# Fitting a Minibinder to a DUF222 Protein

How can a helical binder grip a surface that mixes greasy side chains, exposed backbone and acidic loops? Nonpolar groups gain from being buried, whereas polar groups give up water and need a partner in return. That is the problem posed by our target, a DUF222 domain-containing protein from Pseudonocardiaceae.

The target sequence: MTTMTTPPDAVPTDTTIAELAAALRRDAAGFLPAMAAVELLIAHRHWLSRGPFRRGCVCWLPDDDEGPAVATIDWAATVALLNAKIPGEPVGDTDSERGVLAVAASIAAGHPCDLGSALLACDTTNVGRIADAVRTAGGAR

The starting binder, with 89 residues: MSGEERERYRRSRRELRAEAAIVEADVDGGASLISALEQYLALARMARRILRHAGEADPSDQRWLYRQVQEYLSIARALRREEERRARR

This is the structural model for those sequences.
Amino acid sequence: MTTMTTPPDAVPTDTTIAELAAALRRDAAGFLPAMAAVELLIAHRHWLSRGPFRRGCVCWLPDDDEGPAVATIDWAATVALLNAKIPGEPVGDTDSERGVLAVAASIAAGHPCDLGSALLACDTTNVGRIADAVRTAGGAR
Amino acid sequence: MSGEERERYRRSRRELRAEAAIVEADVDGGASLISALEQYLALARMARRILRHAGEADPSDQRWLYRQVQEYLSIARALRREEERRARR
């Protein structure tokens, strides 16, 4: 019953946010827009702790001969979560939180995003995080 | 990027597309869910390896490779969910 059946899909239940962040960074390395989106979500500190997001939108690849575990965000599933009321999804993610996630999906994978609405929903801190992500995605510092 | 590095990169990309076509044909031909899952994971790893070694590849090529990783992993996740659904029956 504890035998591995599908190595890439499930974030282990006891994975800490720090471990997940490290795995996401390893996956995004080498592609600036993916790095920017991952760093935005790490700095924001909301979505990586949310069970529905971890279960529905994050793909886990455990350690193997090629290296330590990596985690990949499934951006299409992420957009589906933003656009649909998924059964069991807790009510309570705010327009600001949804906006940050939408911006991340747009940066990493090109999904359309109403940036103006997202920025208007965000406080100054999160606007700054989005601006940092834009600079990172473009290679600007 | 030297002309030789650009040629190696283009060959790697063609090899990825060829391998993806083989996997798709095998799955269409009746590969088991577990075999299909393993093959898409292998494609994702291959695409990721190419991306990590792309160095100064054109940004649109890097974006295309990242999209391939995303697509192969999404397919693998769908296959895993289908396998779990069948096991519950």

Every structure here is a computed model, and every binding outcome is a prediction drawn from such models, with nothing measured. The binder meets the target through its second and third helices. We compare each candidate with the working design, meaning the best one so far.

## 1. Gln70→Asn

Does Gln70→Asn strengthen the binder's hold? No, predicted binding stays roughly where it was. Gln70, on the third helix, hydrogen-bonds to the backbone of target Ile73 and Trp75. Asparagine offers the same amide on a shorter arm: it loses Ile73, but keeps its bond to Trp75 and packs against that residue. The trade seems even, and we keep glutamine.

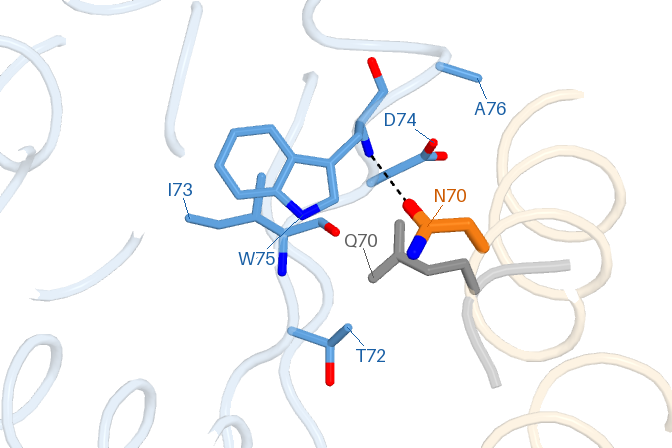
Gln70→Asn beside target Ile73 and Trp75, with the old side chain gray, the new one orange and target residues blue. Throughout, dashed lines are the polar contacts of just the one model drawn; the text follows the consensus of the predictions, so the two can differ.

## 2. Tyr66→Arg

Would you say Tyr66→Arg raises binding? It doesn't; the prediction is lower. One turn earlier on the same helix, Tyr66 rests against target Phe31, Ala34 and Trp75, and hydrogen-bonds to Trp75. Arginine still touches Phe31, but reaches for a salt bridge with target Asp27 and hydrogen bonds to nearby backbone. These apparently cannot repay the lost ring contacts, so tyrosine stays.

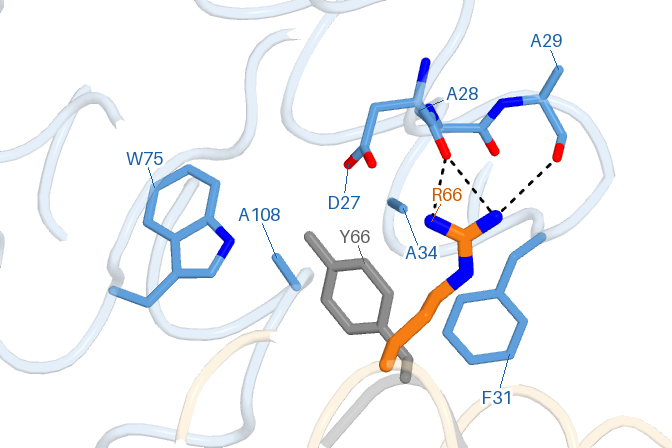
Tyr66→Arg among target Asp27, Phe31, Ala34 and Trp75.

## 3. Tyr66→Ile

If we introduce Tyr66→Ile, should we expect improvement? No, expect a steep decline. The model yields no trustworthy placement, so we have no new contacts to read. Isoleucine is hydrophobic, but lacks tyrosine's reach, flat face and hydroxyl, which suggests that greasiness alone cannot serve here. We discard it.

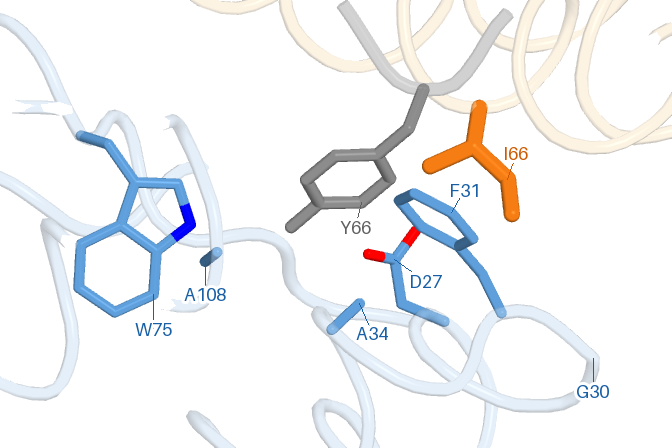
Tyr66→Ile near target Phe31, Ala34 and Trp75.

## 4. Arg45→Lys

Would we regret ordering Arg45→Lys? No, predicted binding improves. On the second helix, either residue forms a salt bridge with Asp64 in an acidic target loop. Lysine carries the positive charge on a smaller group, but the unchanged contacts do not explain its advantage. Lys45 joins the working design.

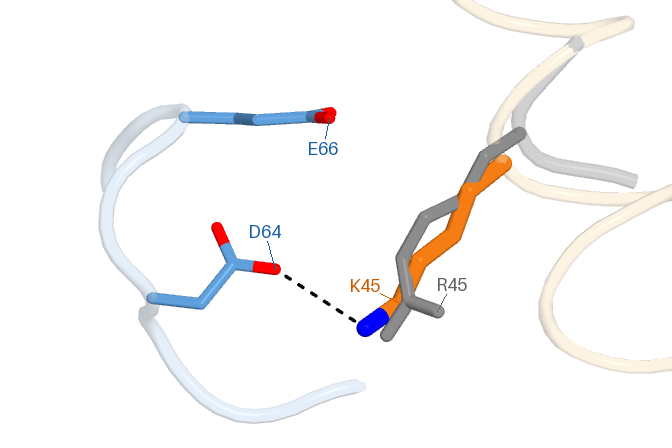
Arg45→Lys beside target Asp64 and Glu66.

## 5. Arg48→Tyr

Does Arg48→Tyr tighten the grip? No, modelled binding gets weaker. Arg48, on the second helix, forms a salt bridge with target Asp27, hydrogen-bonds to Thr72 and touches Val70. Tyrosine packs against target Arg26, Asp27 and Val70, and bonds to the Arg26 backbone. Losing arginine's polar contacts may be the cost in this setting, despite new salt bridges elsewhere. We keep arginine.

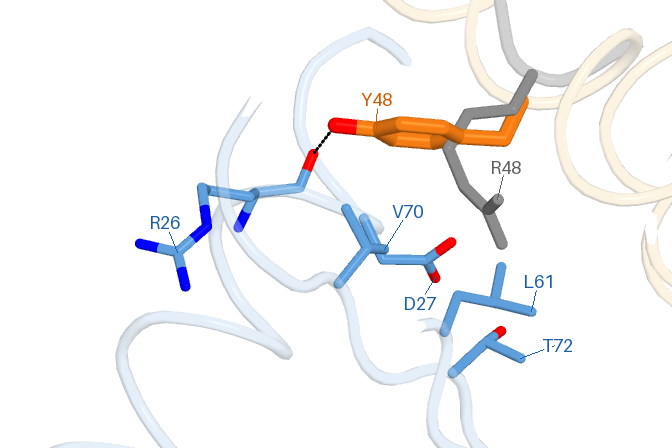
Arg48→Tyr among target Arg26, Asp27, Val70 and Thr72.

## 6. Arg86→Leu

Can Arg86→Leu raise binding? Not in this prediction; binding is flat. Position 86 lies near the far end of the third helix, where neither side chain makes lasting contact with the target. Even a switch from charged to greasy seems to matter little this far out, and we leave it behind.

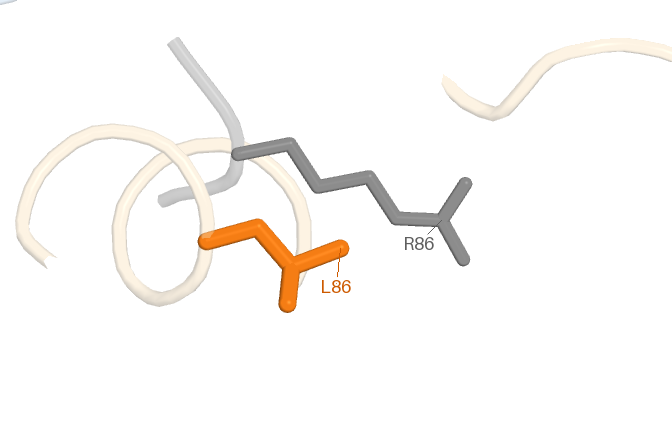
Arg86→Leu, with no target residue close enough to be drawn.

## 7. Leu73→Val

Should we expect a better binder from Leu73→Val? Yes, an improvement is expected. Both side chains pack from the third helix onto Cys59 and Thr72 in the target's strands. With valine, binder Gln70 also packs on target Trp75, and binder Arg77 picks up target Asp9 and the Arg55 backbone. Perhaps the smaller residue lets its neighbors settle more closely. The working design now carries Lys45 and Val73.

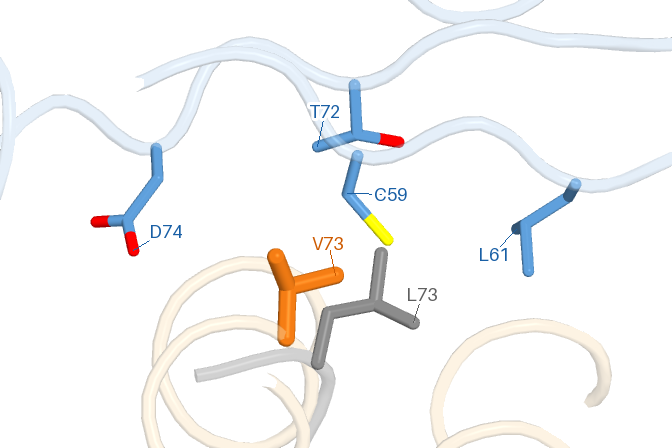
Leu73→Val against target Cys59 and Thr72.

## 8. Leu51→Val

Is Leu51→Val an order we would regret? Probably; predicted binding gets worse. Leu51 extends from the second helix onto Gly30 and Phe31 in a target loop, which valine only grazes. This is the same substitution as before, but here leucine's extra length seems necessary to reach the surface. Leucine stays.

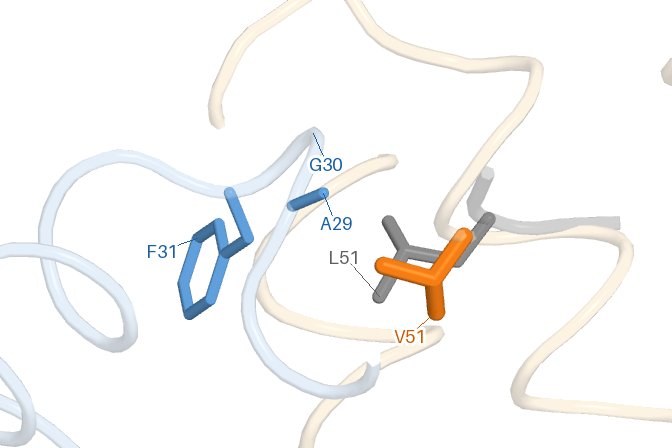
Leu51→Val facing target Ala29, Gly30 and Phe31.

## 9. Arg48→His

Does Arg48→His strengthen binding? No, the computed result is about the same. Histidine gives up the salt bridge to target Asp27 and the hydrogen bond to Thr72. It still packs on target Asp27 and Val70, and bonds to the backbone of Arg26 and Asp27. The salt bridge therefore looks replaceable, but without a gain we retain arginine.

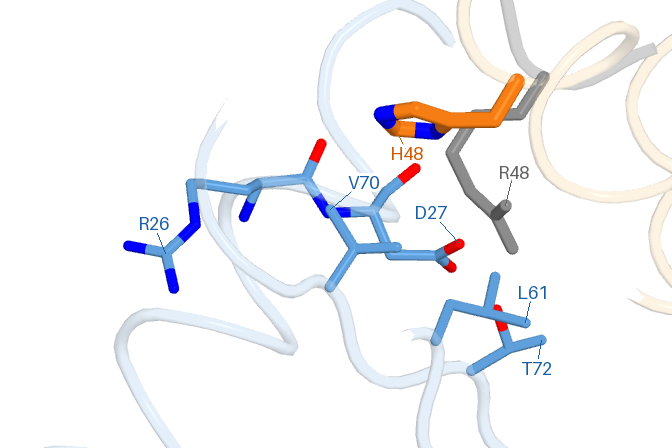
Arg48→His among target Arg26, Asp27, Val70 and Thr72.

## 10. Glu84→Met

What do you say, does Glu84→Met raise binding? It doesn't; the prediction is level. Late in the third helix, Glu84 just brushes Pro7 near the target's N-terminus, and methionine just brushes target Met4. Such glancing contact probably buries too little surface to reward a greasy side chain. Glutamate remains.

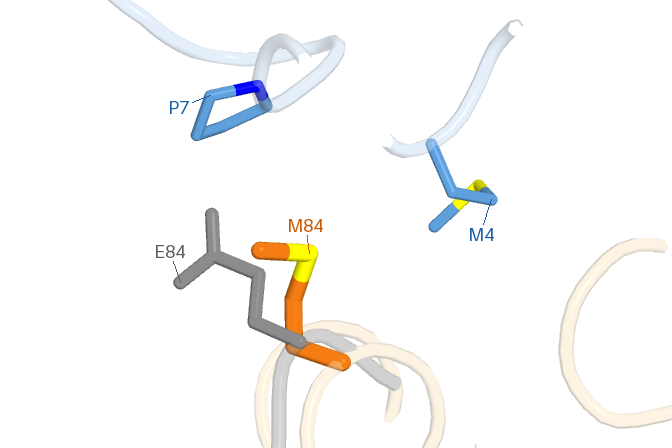
Glu84→Met near target Met4 and Pro7.

## 11. Gln70→Glu

If we make Gln70→Glu, should the binder improve? No, expect a large decline. Glutamate loses the bonds to the backbone of target Ile73 and Trp75, along with the Trp75 packing, and bonds to target His111 instead. It has nearly glutamine's shape, but its carboxylate cannot donate a hydrogen bond and is costly to strip of water. Either could explain the loss, and we keep the amide.

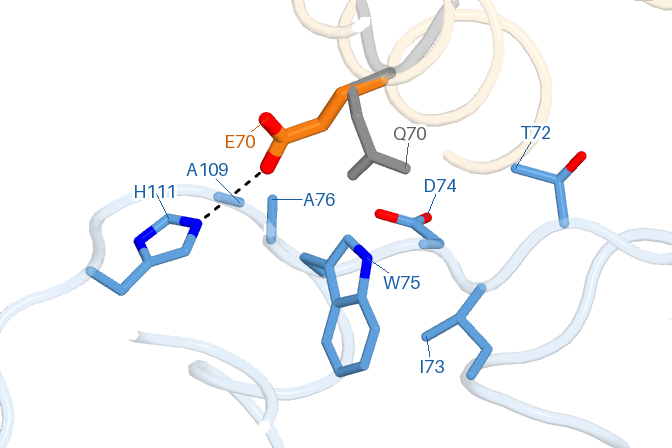
Gln70→Glu near target Ile73, Trp75 and His111.

## 12. Glu84→Tyr

Would ordering Glu84→Tyr be cause for regret? Probably; modelled binding worsens. Tyrosine replaces the faint touch on target Pro7 with real packing against Met4. The contacts do not explain the decline, but they do warn us that an added contact need not mean a better design. We stay with glutamate.

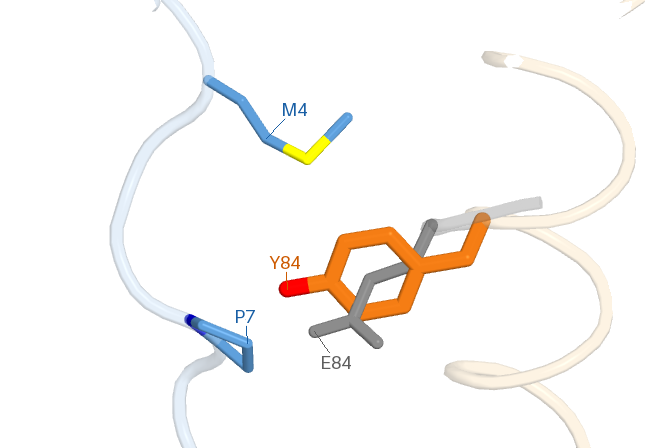
Glu84→Tyr beside target Met4 and Pro7.

## 13. Gln62→Asp

Does Gln62→Asp help the binder hold on? No, predicted binding gets much weaker. Early in the third helix, Gln62 lies against target Phe31. Aspartate makes no lasting contact, and the binder shifts on the target. A short, negatively charged side chain is plausibly a poor cover for an aromatic ring, so glutamine stays.

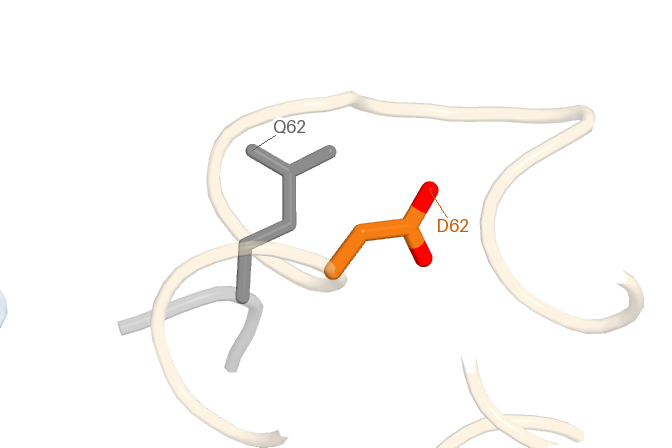
Gln62→Asp, with the old binder laid onto the new pose and no target residue near enough to be drawn.

## 14. Arg77→Leu

Would you say Arg77→Leu raises binding? It does, according to the model. Arg77, on the third helix, forms a salt bridge with target Asp9, bonds to the backbone of Arg55, Gly56 and Val58, and packs on Cys59 and Asp74. Leucine abandons that polar network and packs on target Cys57, Cys59 and Asp74. Meanwhile binder Arg81 takes over the Gly56 backbone, and binder Leu37 meets target Asp9.

Covering the cysteines without having to bury a charge may be the better bargain. Leu77 joins Lys45 and Val73 in the working design.

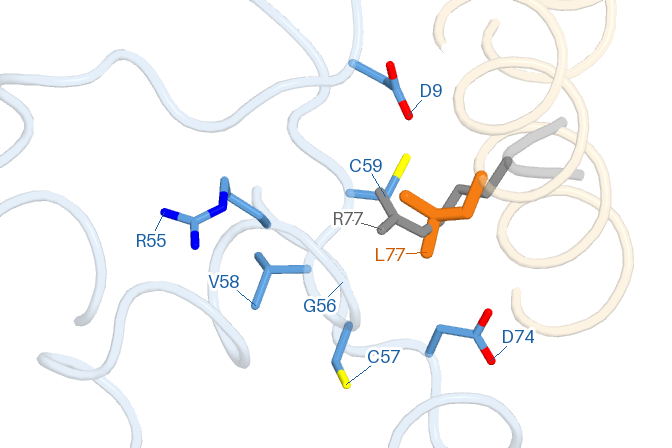
Arg77→Leu among target Asp9, Gly56, Cys57, Cys59 and Asp74.

## 15. Arg80→Tyr

Should we expect Arg80→Tyr to improve things? No, expect a decline. A turn further along, Arg80 packs on target Pro7 and Asp9, forms a salt bridge with Asp9 and bonds to the Arg55 backbone. Tyrosine keeps only Pro7, and the binder shifts, with its Leu37 and Leu41 also leaving target Asp9. Arginine seems to help position the binder on this loop, and we keep it.

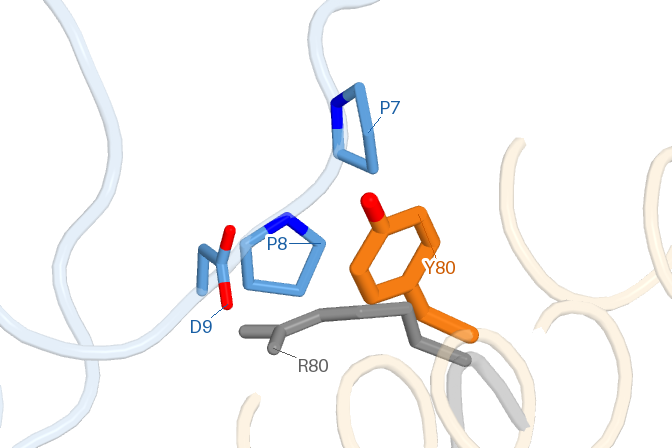
Arg80→Tyr near target Pro7, Pro8 and Asp9, with the old binder laid onto the new pose.

## 16. Gln70→Tyr

Might we regret ordering Gln70→Tyr? Very likely; predicted binding is far worse. Tyrosine packs on target Trp75 and Ala109, but loses the bonds to the Ile73 and Trp75 backbone. Of the residues tried here, only glutamine and asparagine pair with that backbone, which suggests that the site needs an amide. Glutamine stays.

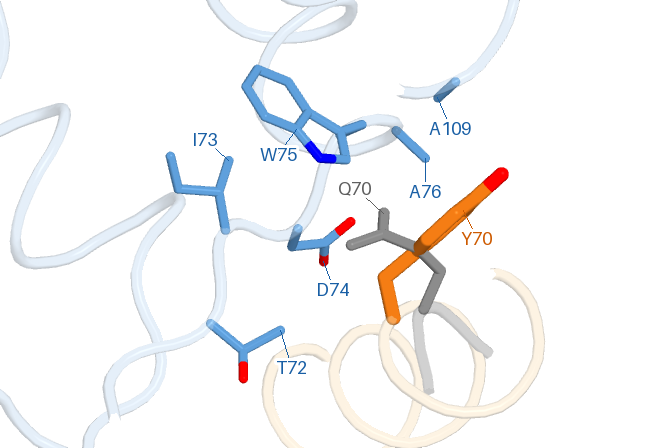
Gln70→Tyr beside target Ile73, Trp75 and Ala109.

## 17. Leu77→Ala

Does Leu77→Ala strengthen the hold? No, computed binding weakens. Alanine loses leucine's packing on target Cys57 and Cys59, and only skims Asp9 and Asp74. Leucine's advantage thus probably comes in part from filling this space, beyond simply being uncharged. We keep Leu77.

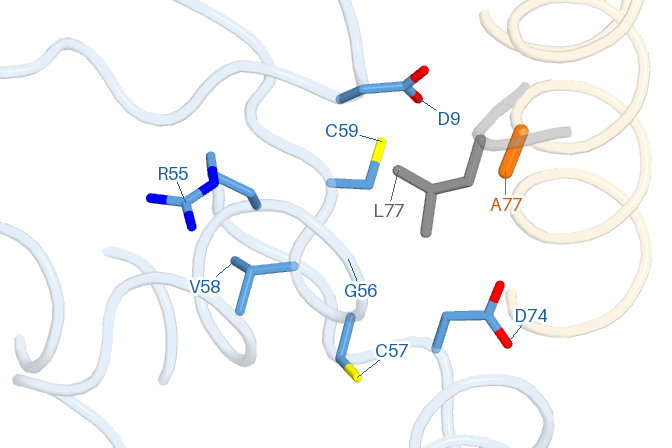
Leu77→Ala facing target Asp9, Cys57, Cys59 and Asp74.

## 18. Arg48→Tyr

Can Arg48→Tyr raise binding with Val73 and Leu77 in place? It doesn't; predicted binding is flat. Tyrosine again trades the salt bridge with target Asp27 for packing on Arg26, Asp27 and Val70. This time arginine has no bond to target Thr72 to lose, which might explain why the earlier penalty disappears, although histidine shed that bond without harm. We retain arginine.

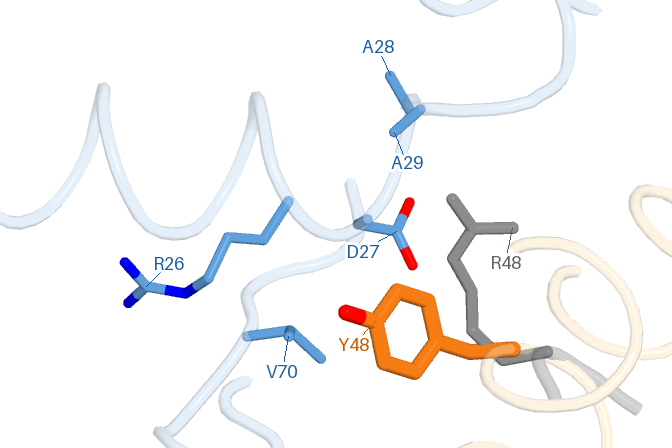
Arg48→Tyr among target Arg26, Asp27 and Val70.

## What does this target want?

The best design carries Arg45→Lys + Leu73→Val + Arg77→Leu. It is predicted to bind far better than the starting binder, and its interface is modelled with confidence.

Its sequence: MSGEERERYRRSRRELRAEAAIVEADVDGGASLISALEQYLALAKMARRILRHAGEADPSDQRWLYRQVQEYVSIALALRREEERRARR

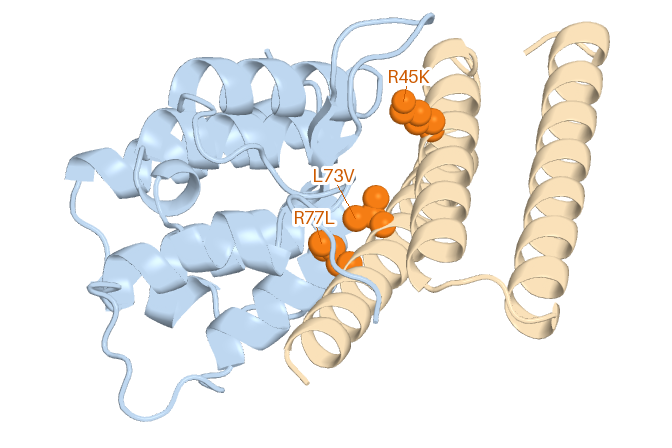
The final complex, with the target pale blue, the binder pale orange and the side chains that differ from the start as orange spheres.

The predictions favor an interface built around the binder's third helix. Position 66 wants tyrosine against target Phe31, Ala34 and Trp75, and position 70 wants an amide to pair with the backbone at Trp75. Binder Gln62 and Leu51 supply the reach to cover target Phe31. Over the target's cysteines, the preference is for nonpolar side chains of the right size: valine at binder position 73 and leucine at 77.

Around this core, the models favor positive charge facing acidic loops, with binder Lys45 at target Asp64 and binder Arg80 at target Asp9. Binder Arg49 pairs with target Glu66, and binder Leu37 and Leu41 rest on target Pro8 and Asp9, though these positions are untested. Binder position 48 is more forgiving, and the changes tried at 84 and 86 bring no predicted gain.

What should we avoid? The predictions argue against acidic residues at binder positions 62 and 70, arginine or isoleucine at 66, tyrosine at 70, 80 or 84, and side chains at 51 or 77 that are too short to reach the target.